The antibody Fv in this study covered a mixed surface on a DUF3846 domain-containing protein from Streptomyces: exposed strands, the edge of a helix and neighbouring loops, with charged side chains scattered among nonpolar ones. All the structures and binding effects described here came from prediction, and none from laboratory measurement.

Target sequence: MRIMTVTPTDVVYEVHSADATSLTTLQAECGGPVEAISLTADRVMWVHEDGKSLGQPFNRRATAALKAAGRAFPGDWIAGTAVITGRKGPETTSLTDEQLARTYQDLAIR

Starting design: VH: QVQLTESGPGLVAPSQSLSITCTVSGFSLTEYGVHWVRQPPGKGLEWLVVIGSNGYKIYNSALKSRLSISKDNSKSQVFLKMNSLQTDDTAMYYCARDRWMYYWGQGTTLTVSS VL: DIELTQSPATLSVTPGDSVSLSCRASQSIDDDLHWYQQKSHESPRLLIKYATTLKSGIPSRFSGSGSGTDFTLSINSVETEDFGMYFCQQNDNNQVTFGGGTKLEIK

Backbone model:
């Protein structure tokens, strides 16, 4: 199983483990209870559900991915660490090679 | 600790204007937007407006001519005004935090009656 | 504008029954559909976001399915605390729309 973590300090890395898509892993990566933001029909971004009010720092790469997906009102942004996974209906899935490549592309900013 | 609290006049005569306030705590209005949603007695939810963290505003297109929204970030308050009230504007008025309306106030009742 | 049509308007069941509530959009909204519960004399609360993703803390007997125009909220083995109103909601071009609601009531 593999997922991607993007930190507000511009660190992007993959997590590889048998339980990488588990809620326990998502919450550990994001630092608490998580909310989901659909990027596409088959990819989800996970973030802390109260990250802004907890004062978590601005995440520029995750915010760029949010805006590219068109999933926010104007002026919305991502606070704290974000995790990207695959999705199949209600199921959280491992990132495929294609999904991983698209995710690196979405996280690229100039 | 996130809280939203609505306050308003309770009773207003027809043709007058509504002014209600949402006071928030546990988050900043520079971080999250706020929605207004109303519910007539025994009926469903009707979205009215959102004001974004950066001050961007989107109105329900059917009500846009009668609505205005503003906020004071330093007072943690959002203000809704509605003109030309009619009896069918009688409802519970809620404010809720963007993004998916995770947090709602308890609502304030407006009655429009002679 | 996007209209959301919920059916049935009322659903009468006995605790322990499993039920499905329908929400239909007037045009495709992909997965941008969210479900709320409102119990009597309470504010609405979010149950499901993006058609299928359960909000943290919501019991697993709730589930969502669908995409495009046809969406379903399912409750497996209804409990007495589940009676109330259920609303679907969407955001399209920054217009927020609620469905008319489904009342889940005890038979």
């Amino acid at each position: 199983m593999r997922i991607m973590t993007v930190t507000p300090t511009d660190v992007v890395y993959e997590v590889h483990s048998a339980d990488a898509t588990s809620l326990t892993t998502l919450q550990a990566e994001c630092g608490g209870p998580v909310e989901a933001i659909s990027l596409t029909a088959d990819r989800v971004m996970w973030v802390h559900e109260d990250g802004k009010s907890l004062g978590q720092p601005f995440n520029r790469r995750a915010t760029a991915a949010l805006k590219a997906a068109g999933r926010a009102f104007p002026g919305d942004w991502i606070a704290g660490t974000a995790v990207i996974t695959g999705r199949k209906g209600p199921e959280t899935t491992s990132l495929t090679d294609e999904q991983l490549a698209r995710t690196y592309q979405d996280l690229a900013i100039r | 600790q996130v809280q939203l609290t609505e306050s308003g006049p309770g009773l207003v005569a027809p043709s007058q204007s509504l002014s209600i306030t949402c006071t928030v705590s546990g988050f900043s209005l520079t971080e999250y937007g706020v929605h207004w949603v109303r519910q007539p007695p025994g009926k469903g939810l009707e979205w009215l407006v959102v004001i974004g963290s950066n001050g961007y505003k989107i109105y329900n297109s059917a009500l846009k001519s009668r609505l205005s929204i503003s906020k004071d970030n330093s007072k943690s308050q959002v203000f809704l005004k509605m003109n030309s009230l009619q009896t069918d504007d009688t409802a519970m008025y809620y404010c809720a935090r963007d993004r998916w309306m995770y947090y709602w106030g308890q609502g304030t009742t407006l009655t429009v009656s002679s | 504008d996007i209209e959301l049509t919920q059916s049935p308007a009322t659903l009468s069941v006995t605790p322990g029954d499993s039920v499905s509530l329908s929400c239909r959009a007037s045009q495709s909204i992909d997965d941008d559909l969210h479900w709320y519960q409102q119990k009597s004399h309470e504010s609405p609360r979010l149950l499901i976001k993006y058609a299928t993703t359960l909000k943290s803390g919501i019991p697993s007997r709730f589930s969502g399915s669908g995409s495009g125009t046809d969406f379903t909220l399912s409750i497996n083995s209804v409990e007495t605390e589940d009676f109330g109103m259920y609303f679907c909601q969407q955001n399209d071009n920054n217009q927020v729309t609620f469905g008319g609601g489904t009342k889940l009531e005890i038979k």

Binder residues are marked HC (heavy chain) or LC (light chain) and numbered sequentially along each chain; unmarked residues belong to the target. Each round modified the reference, the best design up to that point, and was compared with it.

## Round 1: LC position 52

LC Thr52→Ser altered a CDR-L2 residue that hydrogen-bonded to the Gly89 backbone and lay against Gly89 and Pro90. The prediction came out about level, and the threonine stayed. Serine kept the hydrogen bond and the Pro90 contact, suggesting that the methyl group added little.

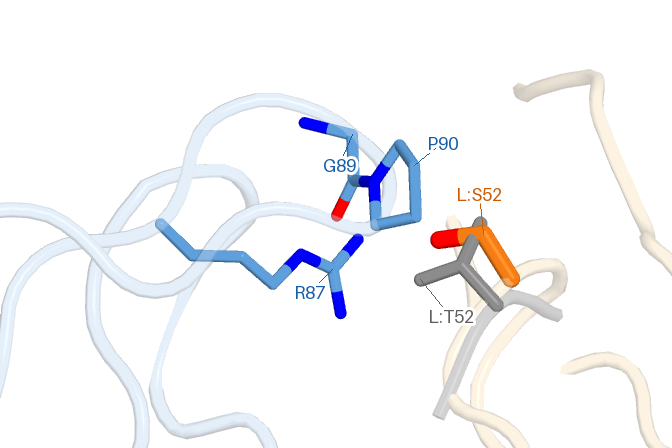
LC Thr52→Ser beside Arg87, Gly89 and Pro90, with the old side chain gray, the new one orange and target residues blue. The close-ups each come from a single predicted structure, whose polar contacts are dashed; the text follows the consensus of the predictions, so the two can differ.

## Round 2: HC position 31

In CDR-H1, HC Glu31→Val replaced a residue that touched Lys52 and Trp77 and made a backbone hydrogen bond with Lys52. By the model, the variant was less likely to bind, and it was dropped. It could not be placed reliably on the target; a branched, nonpolar side chain may have suited this polar edge poorly.

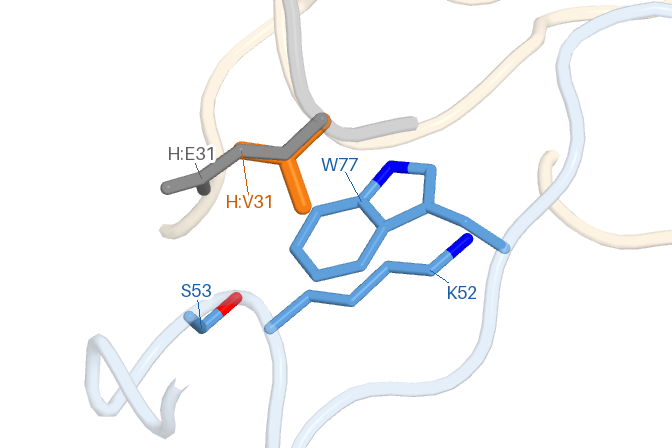
HC Glu31→Val near Lys52, Ser53 and Trp77.

## Round 3: LC position 91

LC Asn91→Asp put a charge on a CDR-L3 residue resting against Phe73. The predicted prospects were essentially unchanged, so the reference stood. The aspartate had no consistent target contact, while LC Asp32 gained a salt bridge to Arg71, which may have offset the loss.

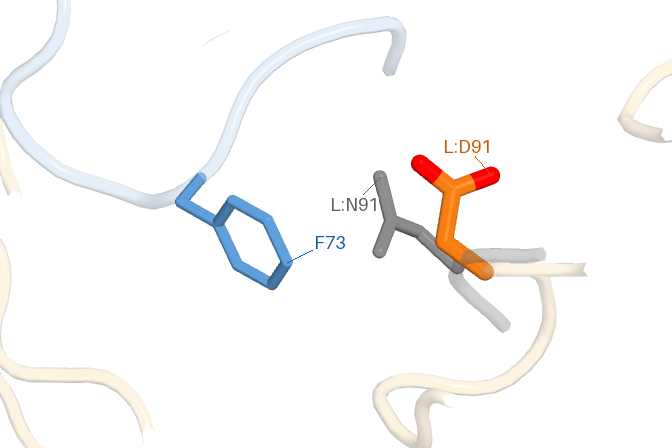
LC Asn91→Asp beside Phe73.

## Round 4: HC position 54

HC Asn54→Met lengthened a CDR-H2 side chain that only grazed Pro74 and Gly75. It came out behind in the prediction and was discarded. No dependable pose emerged, and the asparagine's faint contacts did not explain why.

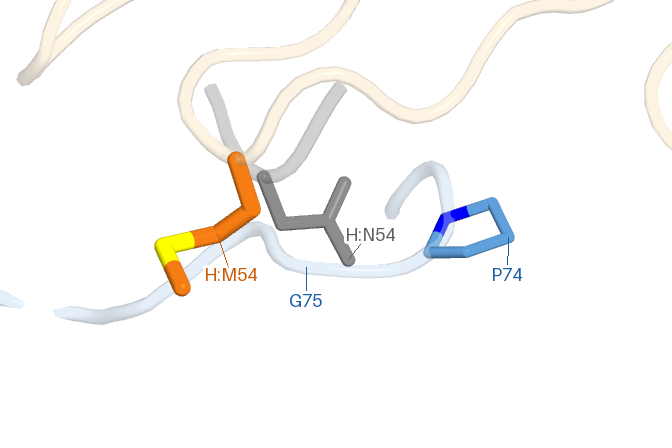
HC Asn54→Met near Pro74 and Gly75.

## Round 5: HC positions 31 and 56

HC Glu31→Ser + HC Tyr56→His changed the residue against Lys52 and Trp77 along with a CDR-H2 ring lying on Pro74. The model rated the pair far more likely to bind, and this design became the reference.

The serine made backbone hydrogen bonds with Lys52 and Trp77, and the histidine kept the Pro74 contact. Further away, LC Asp30 and LC Asp31 reached Ala41 and LC Asp32 met Arg71, although HC Tyr32 and HC Ile58 lost contacts. The Fv may have seated better overall, but neither substitution could be credited alone.

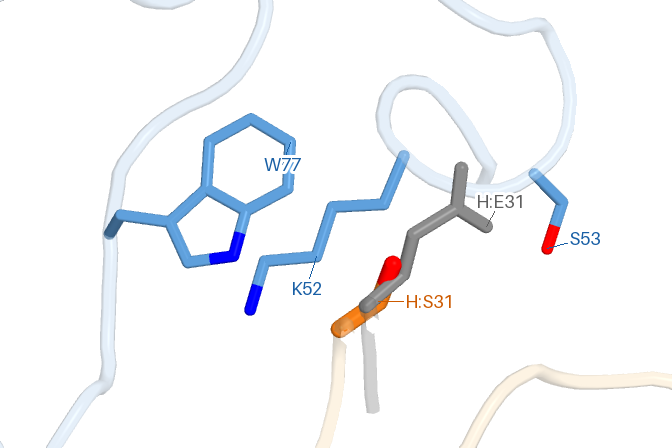
HC Glu31→Ser with Lys52, Ser53 and Trp77.

## Round 6: HC position 100

HC Trp100→Phe shrank the CDR-H3 ring that covered Glu35 and Ile37. The variant fell far behind in the prediction, and tryptophan was retained. Phenylalanine merely brushed Glu35, Ala36 and Ile37, so the larger indole was probably needed to reach this strand.

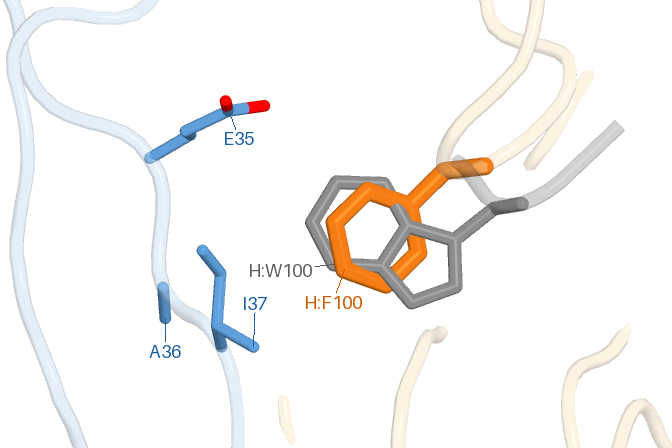
HC Trp100→Phe over Glu35, Ala36 and Ile37.

## Round 7: HC position 52

HC Gly52→Arg added a long side chain in CDR-H2, where glycine had scarcely met Pro74. Binding became less likely, by the model, and the substitution was rejected. Arginine reached Phe73, but the pose shifted: HC Ser31 lost Lys52 and HC His35 lost Phe73, though HC Tyr32 gained hydrogen bonds. There was apparently too little room for it in the earlier pose.

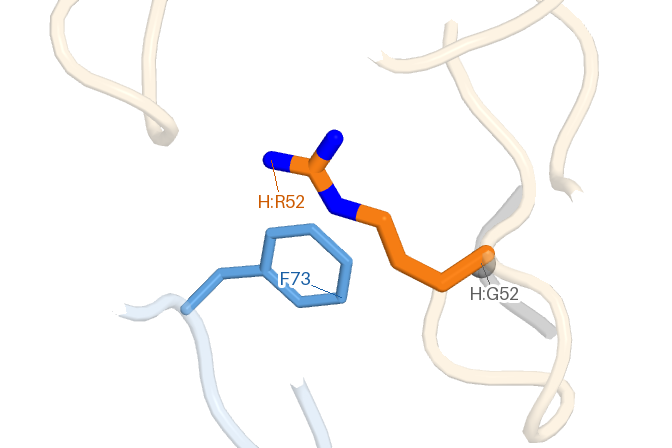
HC Gly52→Arg beside Phe73, with the old binder laid onto the new pose.

## Round 8: LC position 91

LC Asn91→Arg returned to the asparagine against Phe73. This design came out behind in the prediction and was set aside. Arginine still touched Phe73, but HC Trp100 lost Glu35 and Ile37, and LC Asp30 lost its hydrogen bond to Ala41. Since aspartate had been tolerated, bulk or positive charge was the probable cause.

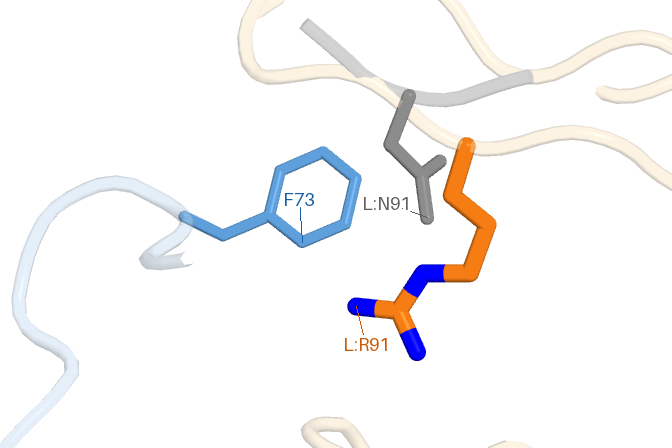
LC Asn91→Arg beside Phe73.

## Round 9: LC positions 31 and 32

LC Asp31→Tyr + LC Asp32→Glu changed adjacent CDR-L1 residues. The first had salt-bridged Arg71 and Arg87, hydrogen-bonded to Ser38 and touched Ala41; the second had leaned on Arg71. By the model, the pair was much less likely to bind, and both were abandoned. The pose became uncertain. Removing a carboxylate from between two arginines was a plausible cause, though neither substitution was tested separately.

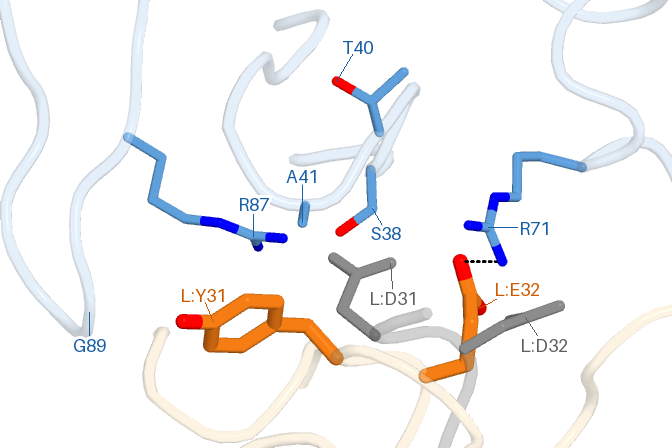
LC Asp31→Tyr + LC Asp32→Glu among Ser38, Thr40, Ala41, Arg71, Arg87 and Gly89.

## Round 10: LC position 30

LC Asp30→Lys reversed the charge of a CDR-L1 residue that paired with Arg71 and hydrogen-bonded to the Ala41 backbone. The prediction put it behind, leaving the reference in place. Lysine held no lasting contact, and LC Asp31 and LC Asp32 slipped off Ala41 and Arg71 respectively, consistent with repulsion from the arginine.

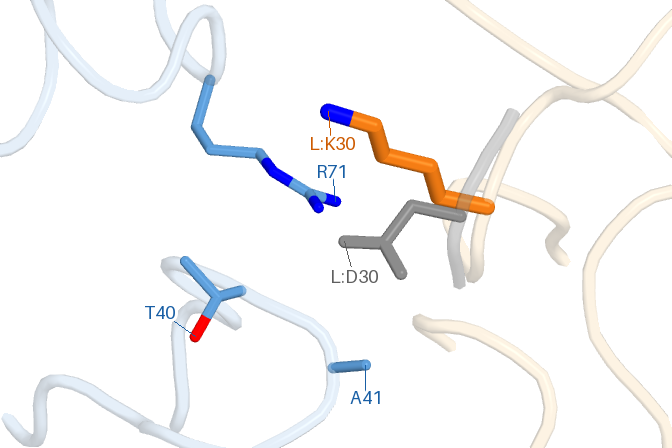
LC Asp30→Lys near Thr40, Ala41 and Arg71.

## Round 11: LC position 94

LC Asn94→Phe replaced a CDR-L3 residue that had no persistent target contact in the reference. The model found the variant more likely to bind, and it was carried forward. The ring lay against Gly70, Ala72, Phe73 and Pro74, presumably burying nonpolar loop surface that the small amide had left uncovered.

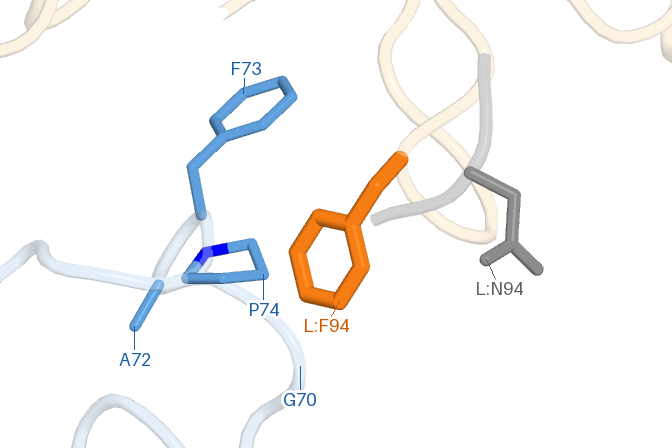
LC Asn94→Phe with Gly70, Ala72, Phe73 and Pro74.

## Round 12: LC position 30

LC Asp30→Glu extended the acid that engaged Ala41 and Arg71. It came out roughly even in the prediction, and aspartate remained. Glutamate lost Ala41 but preserved the salt bridge. Together with the lysine result, this suggested that charge mattered more here than length.

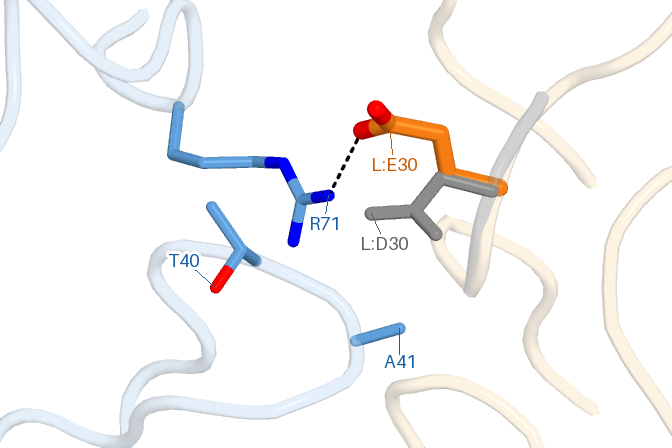
LC Asp30→Glu near Thr40, Ala41 and Arg71.

## Round 13: LC position 53

LC Thr53→Phe enlarged a CDR-L2 residue that by then only skimmed Arg87. This variant came out ahead in the prediction and took over as the reference. Phenylalanine settled against Ala36, Val44 and Arg87, probably filling a partly nonpolar patch beyond the threonine's reach.

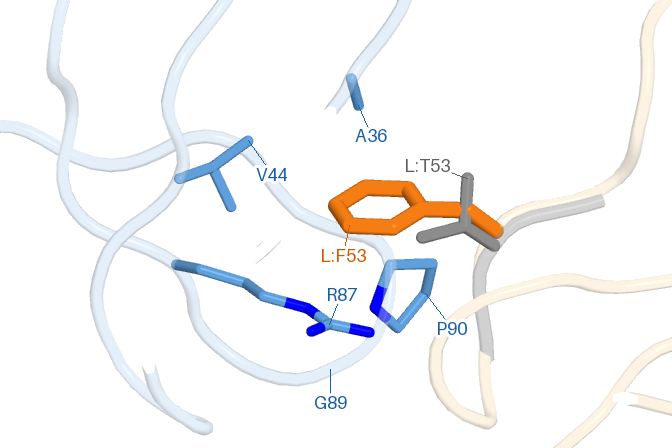
LC Thr53→Phe among Ala36, Val44, Arg87, Gly89 and Pro90.

## Round 14: HC position 32

HC Tyr32→Lys exchanged a CDR-H1 ring resting on Lys52 for a flexible cation. By the model, binding was about as likely as before, so tyrosine was kept. The new lysine salt-bridged Glu35 and hydrogen-bonded to the Glu49 backbone. However, HC Ser31 and HC Ser53 lost their hydrogen bonds to Lys52 and Gly75 as other bonds formed, and the gains and losses seemed to cancel.

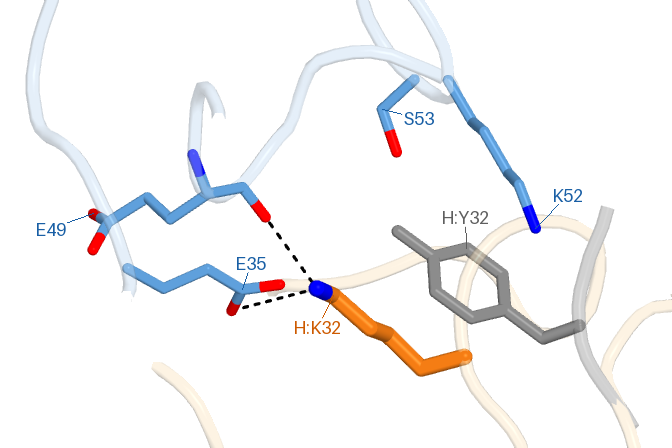
HC Tyr32→Lys among Glu35, Glu49, Lys52 and Ser53.

## Round 15: LC position 32

LC Asp32→Leu removed the charge from the residue leaning on Arg71. The design was more likely to bind, by the model, and was adopted. Leucine kept that contact, while HC His56 and HC Ile58 met Phe73 and HC His35 left it. The aspartate had formed no salt bridge in the reference, so a nonpolar group may have better suited the arginine's hydrocarbon stem.

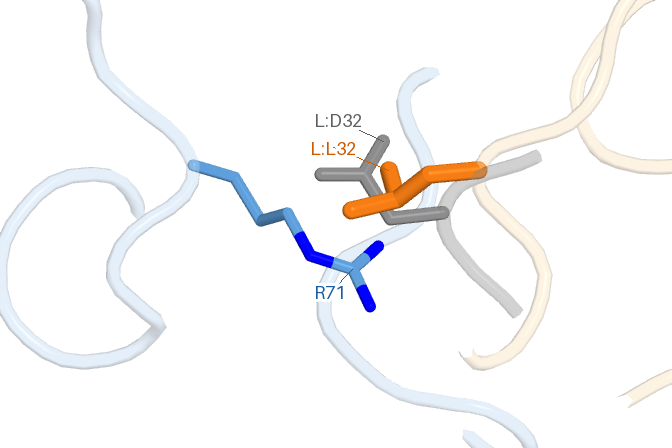
LC Asp32→Leu against Arg71.

## The resulting design

The best design overall carried HC Glu31→Ser + HC Tyr56→His + LC Asp32→Leu + LC Thr53→Phe + LC Asn94→Phe. It came out far ahead of the starting design in the prediction, with a confidently modelled interface.

Final sequence: VH: QVQLTESGPGLVAPSQSLSITCTVSGFSLTSYGVHWVRQPPGKGLEWLVVIGSNGHKIYNSALKSRLSISKDNSKSQVFLKMNSLQTDDTAMYYCARDRWMYYWGQGTTLTVSS VL: DIELTQSPATLSVTPGDSVSLSCRASQSIDDLLHWYQQKSHESPRLLIKYATFLKSGIPSRFSGSGSGTDFTLSINSVETEDFGMYFCQQNDNFQVTFGGGTKLEIK

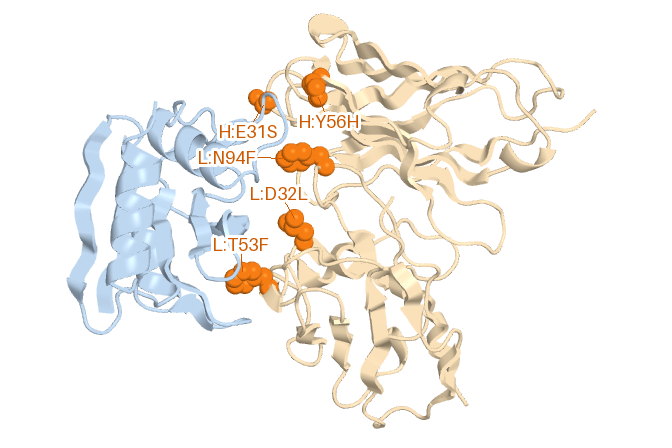
The whole final complex, with the target pale blue, the binder pale orange and side chains that differ from the start as orange spheres.

## What the target asked of a binder

The predictions favored large aromatic side chains on the strands and the Phe73 loop: HC Trp100 over Glu35 to Ile37, LC Phe53 on Ala36 and Val44, and LC Phe94 beside Phe73. Around Arg71 and Arg87 they favored an acid at LC position 30, leucine at LC position 32 and, on less direct evidence, aspartate at LC position 31. HC Ser31 and HC His56 were supported only as a pair. HC Arg99 salt-bridged Glu35 and Asp76 in both the starting and final models, but was never varied.

The predictions argued against a smaller ring at HC position 100, lysine at LC position 30, valine at HC position 31 and methionine at HC position 54. They also disfavored arginine at HC position 52 or LC position 91, where small residues appeared to leave the room needed around Phe73.